# Editing a nanobody against an Immunity protein 45 domain-containing protein

The target is an Immunity protein 45 domain-containing protein from Hyphomicrobiales.

Target sequence: MSLIRLADWPDSMIYTGMRLRFPAILPYEDWVEFMLVVIPDQENALLVATGYKAGRIPQVLPPDAGPTGAVSCKWLMENWTKWVFPSTPPEQVWVVPAADPPSAAQ

Starting nanobody, numbered sequentially like the target: QVQLVQSGGGLVQAGGSLRLSCAASVRISDLLDMGWYRQAPGKQRELVADIFGDGITVYADSGKGRFTISRDNAKNTVYLQMNRLKPEDTAVYYCHAEYTNPAIEAAWGQGTQVTVSS

A model of the two together, with the target as the first chain:
């Protein structure tokens, strides 16, 4: 399964459970994923999905980013440095789809 | 822009203890996290310990059980208590602070030398 860059993503939107994977710098690890989530009260937010900061919510996105549960790829590309991670250009960001339902473990 | 001022550090014999301090220019409960990295000569900067705005702590394996991170919100200061120090703990220790907005660049302290002699 090949990942697709944010800049080349075929849908206009990123949905809850999808992750943005990109190269980072300290105090984040060399690579980090931020997951799109919905928090109270129906706000879109980015949750750190990887590393020692996993589970933390560094950013709540404005309503212009998209309707609850979805964020515009165009908005993300245009607003990446102001709202997400200025050390990494948005052209280096990959979209990771939501995980498949797991199988039972033995 | 948060400013971080470190104090503490120095030379200590193996088995000894040191306490590092890092004072912030803003309320530390309003930050995503503060913590400590260290860098030994010829090595990359590595996580030591971290404390989040809600008080939850994380420790790297190298100091787990010997190091304790804590904070005093009234003084806007984070502390790293280092016990049972070993020569391999010798490094420059850097405190850092991360805003809740990741578009704001993280802050770093000036660094404090810790030297553990055998």
């Amino acid at each position: 399964m090949s990942l697709i860059r944010l800049a080349d993503w075929p849908d206009s939107m990123i949905y809850t459970g999808m992750r943005l994977r990109f190269p980072a710098i300290l105090p984040y690890e060399d690579w980090v994923e931020f997951m799109l989530v919905v928090i109270p009260d129906q706000e879109n937010a980015l949750l750190v999905a990887t590393g020692y900061k996993a589970g933390r919510i560094p950013q709540v996105l404005p309503p212009d980013a998209g309707p609850t549960g979805a964020v515009s790829c165009k908005w993300l590309m245009e607003n990446w440095t102001k709202w997400v991670f200025p050390s990494t250009p948005p052209e280096q960001v990959w979209v990771v789809p939501a995980a498949d339902p797991p199988s039972a473990a033995q | 822009q948060v400013q971080l001022v470190q104090s503490g550090g120095g030379l200590v014999q193996a088995g000894g203890s040191l306490r590092l301090s890092c004072a912030a220019s803003v309320r530390i409960s309003d930050l995503l996290d503060m913590g400590w990295y260290r860098q030994a000569p010829g090595k990359q900067r590595e996580l030591v310990a971290d404390i989040f705005g809600d008080g939850i702590t994380v420790y790297a394996d190298s100091g787990k059980g010997r190091f304790t991170i804590s904070r005093d919100n009234a003084k806007n200061t984070v502390y790293l208590q280092m016990n049972r120090l070993k020569p391999e703990d010798t490094a420059v220790y850097y405190c850092h602070a991360e805003y809740t907005n990741p578009a704001i660049e993280a802050a770093w302290g000036q660094g404090t030398q810790v030297t553990v002699s055998s």

All structures and binding outcomes here are computer predictions, not measurements.

## The tip of CDR3

What happens when the binder's CDR3 takes Pro102Lys and Ala103Met together?

Result: Predicted binding is improved, and this design becomes the reference, the best so far on which later edits are made. Pro102 lay against target Pro58, Gln59 and Val84, whereas lysine only grazes the first two. Met103 keeps alanine's contact with target Lys82 and trades Trp83 for Pro86. Binder Glu98 and Asn101 gain hydrogen bonds to target Tyr28 and the Val60 backbone, respectively. The loop may be settling differently, but neither edit can be credited alone.

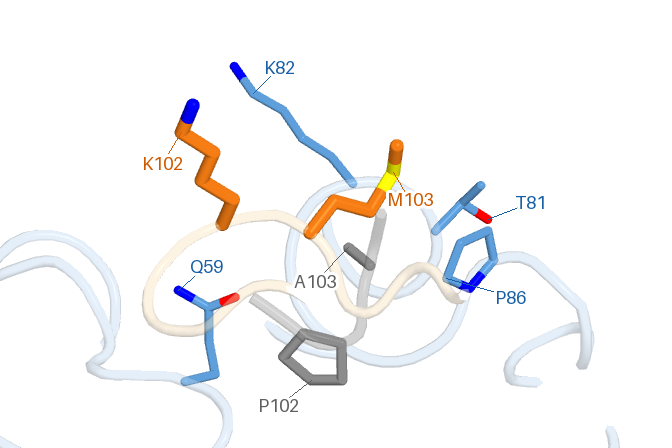
Pro102Lys and Ala103Met near target Gln59, Thr81, Lys82 and Pro86, with old side chains gray (overlaid on the new pose), new ones orange and target residues blue. These views use one predicted model apiece and draw its polar contacts as dashes; the description keeps to bonds found in a majority of the models.

What does removing that new side chain with Met103Gly do?

Result: Computed binding goes up, and Gly103 is carried forward. Methionine's packing gives way to a backbone-to-backbone hydrogen bond with target Lys82. Binder Ile104 gains a similar bond with target Val84 and reaches Tyr28, while binder Asp50 forms a salt bridge with target Lys53. Binder Asn101 loses its bonds to the target backbone. Glycine probably lets the loop draw close enough to pair with the backbone of the target's helix.

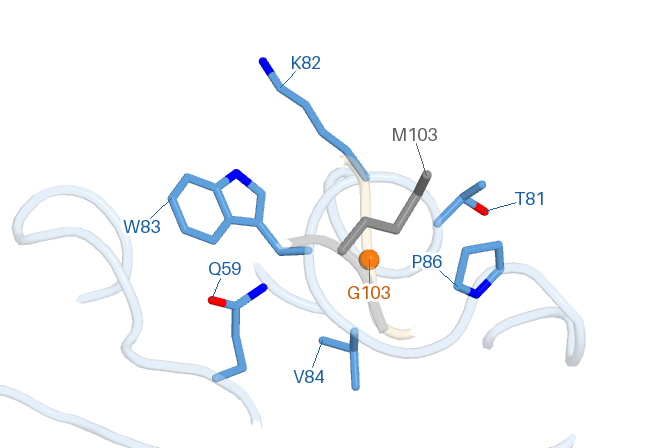
Met103Gly beside target Lys82, Trp83, Val84 and Pro86.

## CDR2 and its neighbors around target Tyr52

How do Asp50Glu and Phe52Trp, both enlargements in CDR2, fare?

Result: Predicted binding is reduced. Glu50 preserves the salt bridge to target Lys53 and adds a hydrogen bond to target Tyr52. However, binder Phe52 touched target Tyr52, Lys53 and Arg56, and tryptophan retains only Arg56. Binder Val58 also loses target Tyr52. The larger pair may fit this surface less closely.

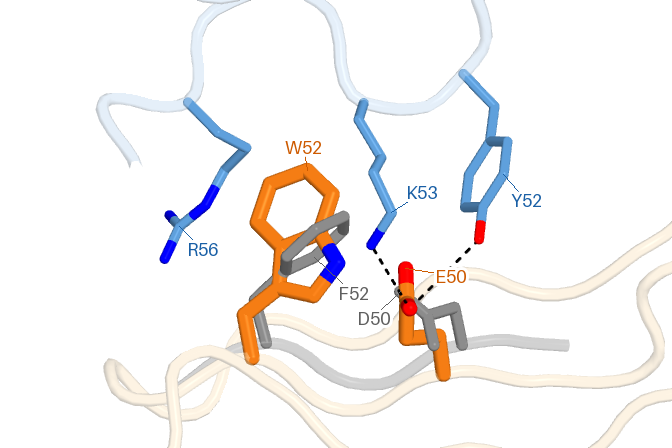
Asp50Glu and Phe52Trp with target Tyr52, Lys53 and Arg56.

And if the same positions take Asp50Ser and Phe52Tyr?

Result: Predicted binding is much weaker. Uncharged serine cannot form the salt bridge to target Lys53 and hardly reaches target Tyr52. The binder's new tyrosine, like the tryptophan, touches only target Arg56, and binder Val58 again loses its contact. The missing charge could explain the steeper drop, though this trial does not isolate it.

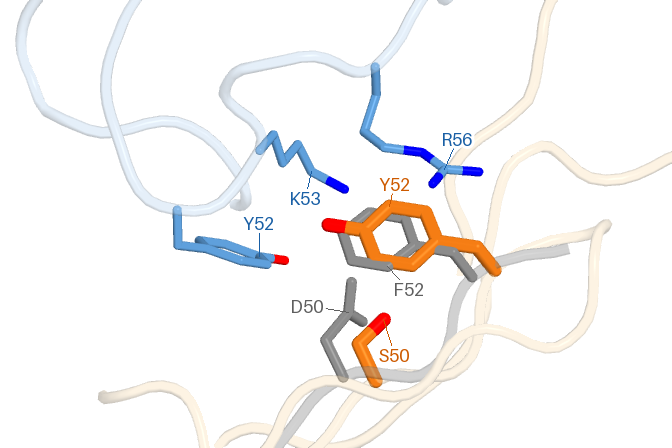
Asp50Ser and Phe52Tyr facing target Tyr52, Lys53 and Arg56.

What if Phe52Tyr is instead combined with His96Arg and Ile104Leu in CDR3?

Result: This design comes out far behind in the prediction. The new tyrosine again keeps only target Arg56. Arg96 retains histidine's contact with target Pro27 and adds a hydrogen bond to the Leu26 backbone, but binder Tyr37 and Ala106 lose interactions with Pro27. Leu104 keeps target Phe34 and Pro58 and gains Phe85, yet gives up Tyr28, Gln59 and Val84, backbone bond included. Isoleucine's branching may suit this hydrophobic patch better, but any of the edits could contribute.

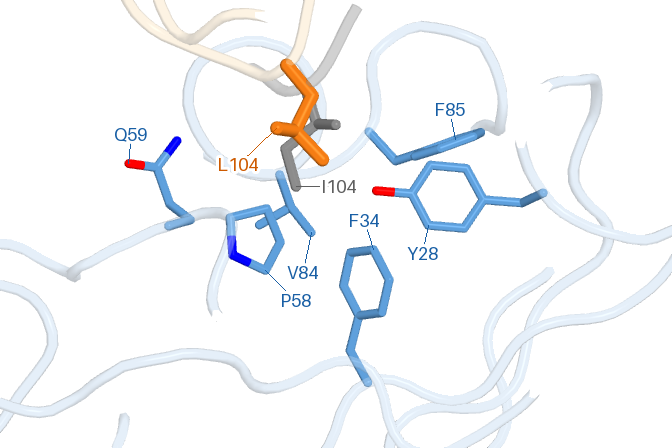
Ile104Leu among target Tyr28, Phe34, Pro58, Gln59, Val84 and Phe85.

## The loops facing target Tyr28 and Pro58

Does Thr100Asn in CDR3 make a difference?

Result: Predicted binding is essentially unchanged, so Thr100 stays. Both residues hydrogen-bond to the backbone of target Pro58. Asparagine also bonds to target Gln59, and binder Ile104 picks up target Phe85. An added polar bond may yield little when its partners could otherwise bond to water.

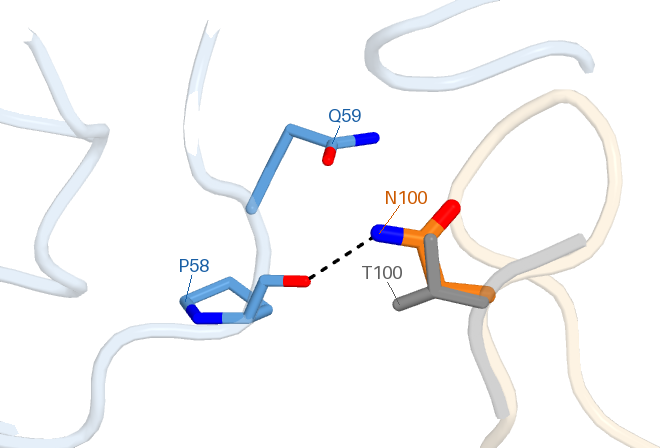
Thr100Asn next to target Pro58 and Gln59.

What comes of Gly53Asp in CDR2 with Glu98Leu and Lys102Gly in CDR3?

Result: Predicted affinity increases, and all three edits enter the reference. Gly53 had no steady partner, while aspartate forms a salt bridge with target Arg56. Position 98 exchanges a hydrogen bond to target Tyr28 and a salt bridge to Lys53 for nonpolar contact with Pro27, Tyr28 and Lys53. Gly102 replaces a loosely engaged lysine and hydrogen-bonds through its backbone to target Gln59. Binder Tyr37 also bonds to target Tyr52. Each change is chemically plausible, but their shares are unknown.

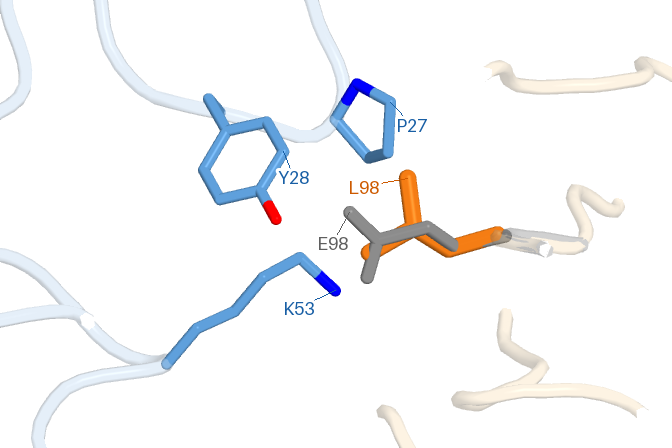
Glu98Leu against target Pro27, Tyr28 and Lys53.

How does an aromatic ring in CDR1, through Leu32Tyr, affect the design?

Result: Computed binding goes down sharply. Tyrosine keeps leucine's contact with target Pro58 and adds a hydrogen bond to Tyr28. Elsewhere, binder Tyr37 loses its bond to target Tyr52, binder Asp50 stops packing against that residue, and binder Glu105 leaves target Pro86. The ring may nudge the whole nanobody out of position.

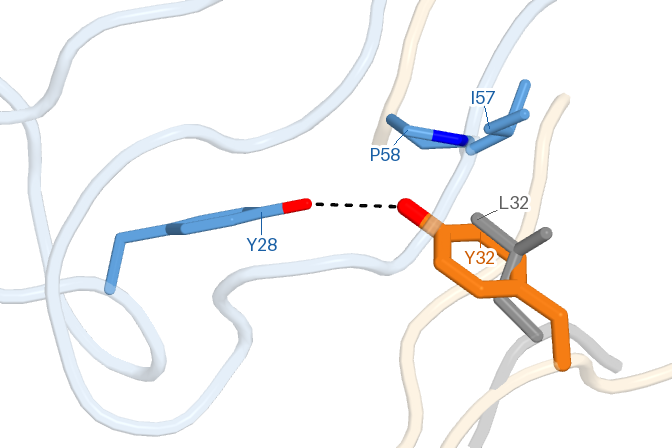
Leu32Tyr near target Tyr28, Ile57 and Pro58.

## CDR3 and the charged patch at target Lys53

What follows from giving the CDR3 tip a polar side chain with Gly103Gln?

Result: Predicted binding is weaker, and glycine stays. Glutamine preserves the backbone bond to target Lys82 and adds contact with Trp83 and Pro86. However, binder Ile104 loses target Tyr28, and binder Glu105 loses Pro86. As with methionine, a long side chain here seems to keep its neighbors from seating fully.

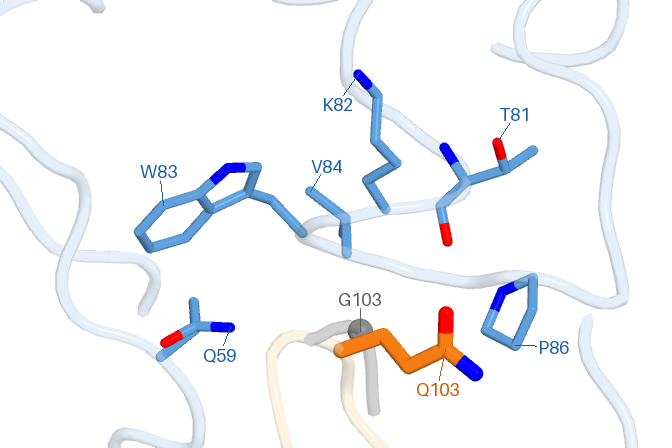
Gly103Gln beside target Lys82, Trp83, Val84 and Pro86.

How does the model respond to Asp33Leu in CDR1 plus Ile104Tyr and Ala106Tyr in CDR3?

Result: Predicted affinity decreases greatly. The model cannot place this variant reliably, so its contacts are unknown. In the reference, Asp33 forms a salt bridge with target Lys53, Ile104 nestles among Tyr28, Phe34, Pro58 and Val84, and Ala106 rests against Pro27. Lost charge, crowding by the tyrosines, or both could be responsible.

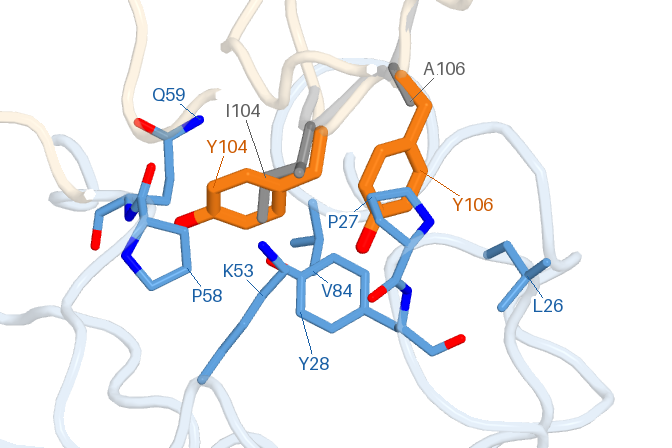
Ile104Tyr and Ala106Tyr, overlaid on the reference pose, near target Pro27, Tyr28, Pro58 and Val84.

What about Asp33Asn in CDR1 together with Asp50His and Phe52Ile in CDR2?

Result: The variant falls far behind in the prediction, again without a trustworthy placement. The edits remove both aspartates that paired with target Lys53, along with the ring that lay against Lys53 and Arg56. This suggests that the basic patch needs acidic partners, although the phenylalanine's loss may matter too.

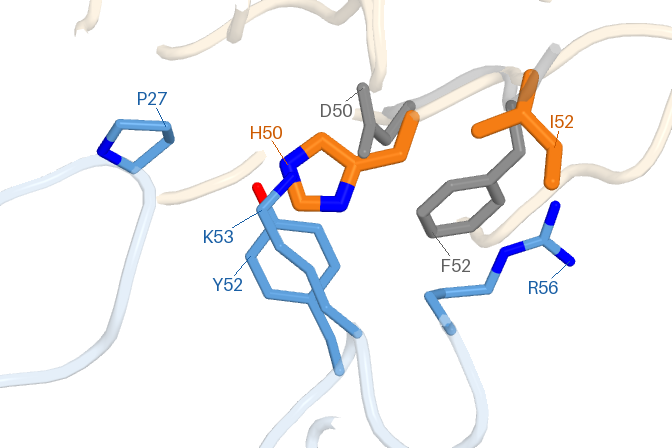
Asp50His and Phe52Ile, overlaid on the reference pose, with target Tyr52, Lys53 and Arg56.

Where does Asp53Asn in CDR2 lead when joined by Thr100Arg and Gly103Ala in CDR3?

Result: Predicted binding stays about level, and the edits are not kept. Asn53 gives up the salt bridge and only brushes target Arg56. Arg100 replaces a now loosely engaged threonine, bonding to the backbone of target Ile57 and Pro58 and lying against Gln59. Ala103 keeps the backbone bond to target Lys82 and adds packing along the helix and at Pro86, which binder Glu105 releases. Gains and losses may cancel, or each may be small.

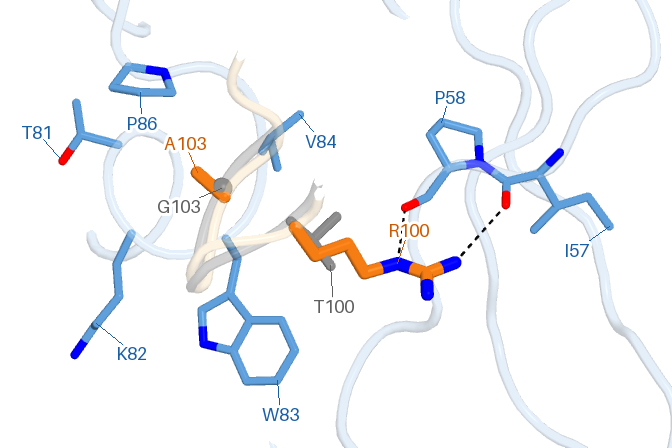
Thr100Arg and Gly103Ala near target Ile57, Pro58, Lys82, Trp83, Val84 and Pro86.

Does Thr100Asn behave differently on this reference, paired with Glu105Gln in CDR3?

Result: Computed binding hardly moves, and the reference stands. Asn100 again bonds to target Gln59 and the Pro58 backbone, while binder Gly102 loses its own bond to Gln59. Gln105 touches target Pro86 just as glutamate did, which suggests that this contact does not need a charge.

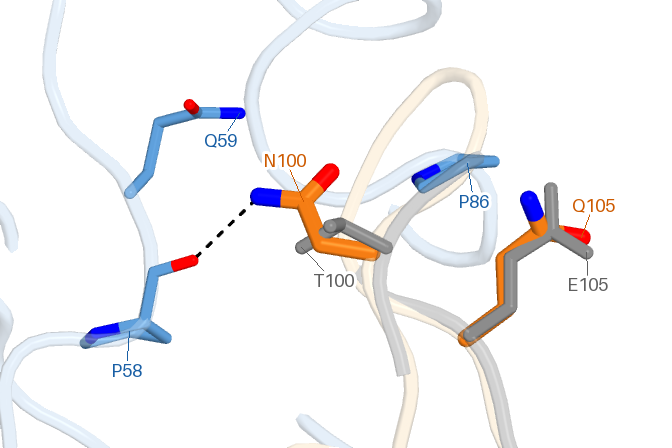
Thr100Asn and Glu105Gln with target Pro58, Gln59 and Pro86.

What happens if CDR3 regains its glutamate through Leu98Glu and also takes Ile104Pro?

Result: Predicted binding is reduced. Glu98 recovers its hydrogen bond to target Tyr28 and salt bridge to Lys53, but gives up leucine's contact with Pro27, and binder Asp50 loses its own bridge to Lys53. Pro104 leaves target Tyr28, Phe34 and Pro58 to lie against Val84, Phe85 and Pro86. Proline has no backbone NH to donate, and the backbone bonds to target Val84 and Lys82 both disappear. New bonds from binder Asn101 apparently do not compensate.

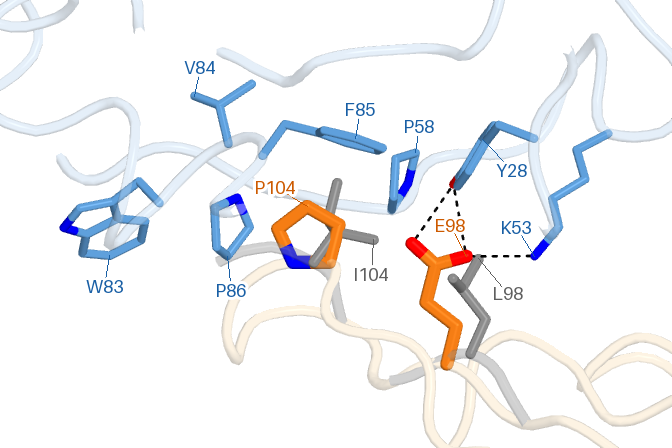
Leu98Glu and Ile104Pro among target Tyr28, Lys53, Pro58, Val84, Phe85 and Pro86.

## Side-chain size in CDR1 and CDR2

How does Leu32Tyr in CDR1 fare alongside Glu105Met in CDR3?

Result: Computed binding drops steeply. Met105 maintains glutamate's contact with target Pro86. Tyr32 now spreads from target Pro58 onto Arg56 and Ile57, yet binder Tyr37 and Asp50 lose the same interactions with target Tyr52 as before. Since Leu32Tyr alone produced a large fall, it is the likelier cause.

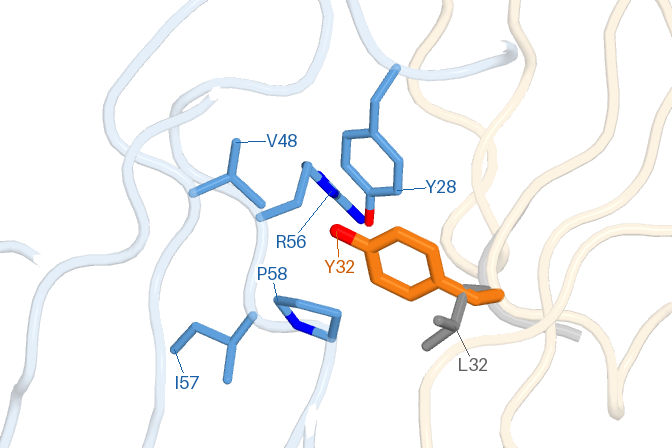
Leu32Tyr beside target Tyr28, Arg56, Ile57 and Pro58.

Binder Asp50 in CDR2 sits against an aromatic ring, so what does Asp50Phe do?

Result: Predicted binding is far weaker, and the model finds no reliable arrangement for the complex. Aspartate both touched target Tyr52 and paired with Lys53. Phenylalanine could in principle stack with a tyrosine, but it has no charge and may be too large for the space.

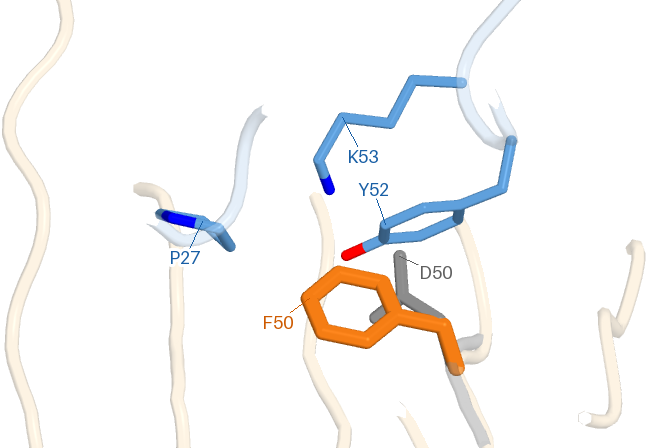
Asp50Phe, overlaid on the reference pose, near target Pro27, Tyr52 and Lys53.

Is the answer different for Asp50Trp, whose ring can donate a hydrogen bond?

Result: Predicted affinity again decreases greatly, with the placement just as uncertain. Tryptophan is bulkier still and cannot replace the salt bridge to target Lys53. These two single edits, read with the earlier serine, histidine and glutamate variants, suggest that the position favors a compact acid.

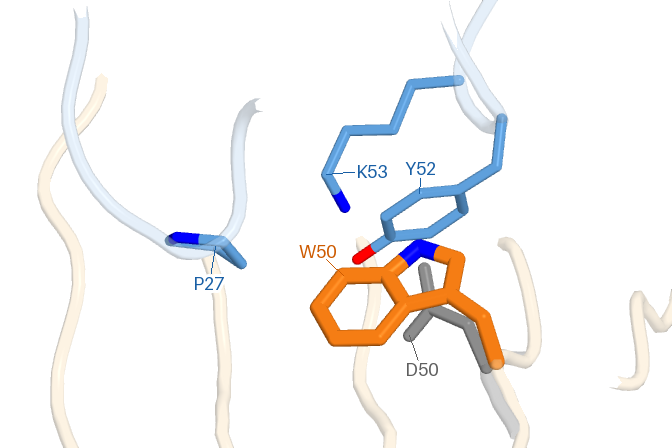
Asp50Trp, overlaid on the reference pose, near target Pro27, Tyr52 and Lys53.

What does a small polar residue do in CDR1, with Leu32Ser?

Result: This design comes out far behind in the prediction. Leucine's contact with target Pro58 vanishes, and serine finds no steady partner. Binder Thr100 gains a bond to the Pro58 backbone, but binder Tyr37 and Asp50 lose their interactions with target Tyr52, as they did with tyrosine here. Leucine may act as a hydrophobic spacer whose size keeps the neighboring contacts aligned.

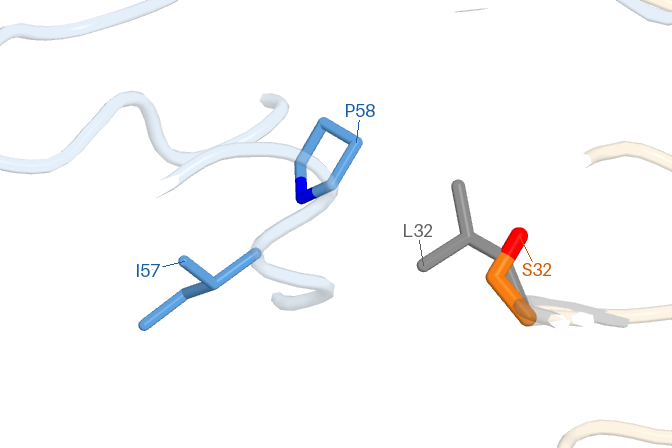
Leu32Ser near target Ile57 and Pro58.

## What this target wants from a binder

The best design overall carries Gly53Asp, Glu98Leu, Pro102Gly and Ala103Gly relative to the start. Its predicted binding is far stronger, and its interface is modelled with confidence.

Its sequence is: QVQLVQSGGGLVQAGGSLRLSCAASVRISDLLDMGWYRQAPGKQRELVADIFDDGITVYADSGKGRFTISRDNAKNTVYLQMNRLKPEDTAVYYCHALYTNGGIEAAWGQGTQVTVSS

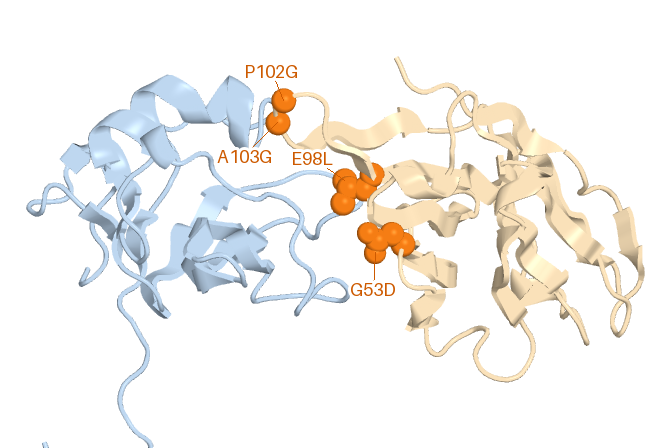
The whole final complex, with the target pale blue, the binder pale orange and side chains that differ from the start as orange spheres.

The predictions favor acidic residues opposite the target's basic patch: binder Asp33 and Asp50 at Lys53, and Asp53 and Asp54 at Arg56, with binder Phe52 lying against both target residues. The evidence is clearest for Asp50, while Asp53 was replaced without net loss in one combination.

They also favor medium-sized hydrophobic side chains: binder Leu32 on target Pro58, Ile104 among Tyr28, Phe34, Pro58 and Val84, and, less certainly, Leu98 over Pro27 and Tyr28. At the CDR3 tip, glycines at 102 and 103 accompany backbone bonding to target Gln59, Lys82 and Val84, and alanine may be tolerated at 103. Binder positions 100 and 105 appear more permissive. Framework residues Tyr37, Arg45, Leu47 and Trp108 cover target Leu26, Pro27 and Tyr52, but were never edited.

The predictions argue against aromatic or uncharged residues at binder position 50, tyrosine or serine at 32, and long side chains at 103. Every combination that replaced Phe52 or Ile104 also fell behind. An added contact is best judged by what happens to the contacts around it.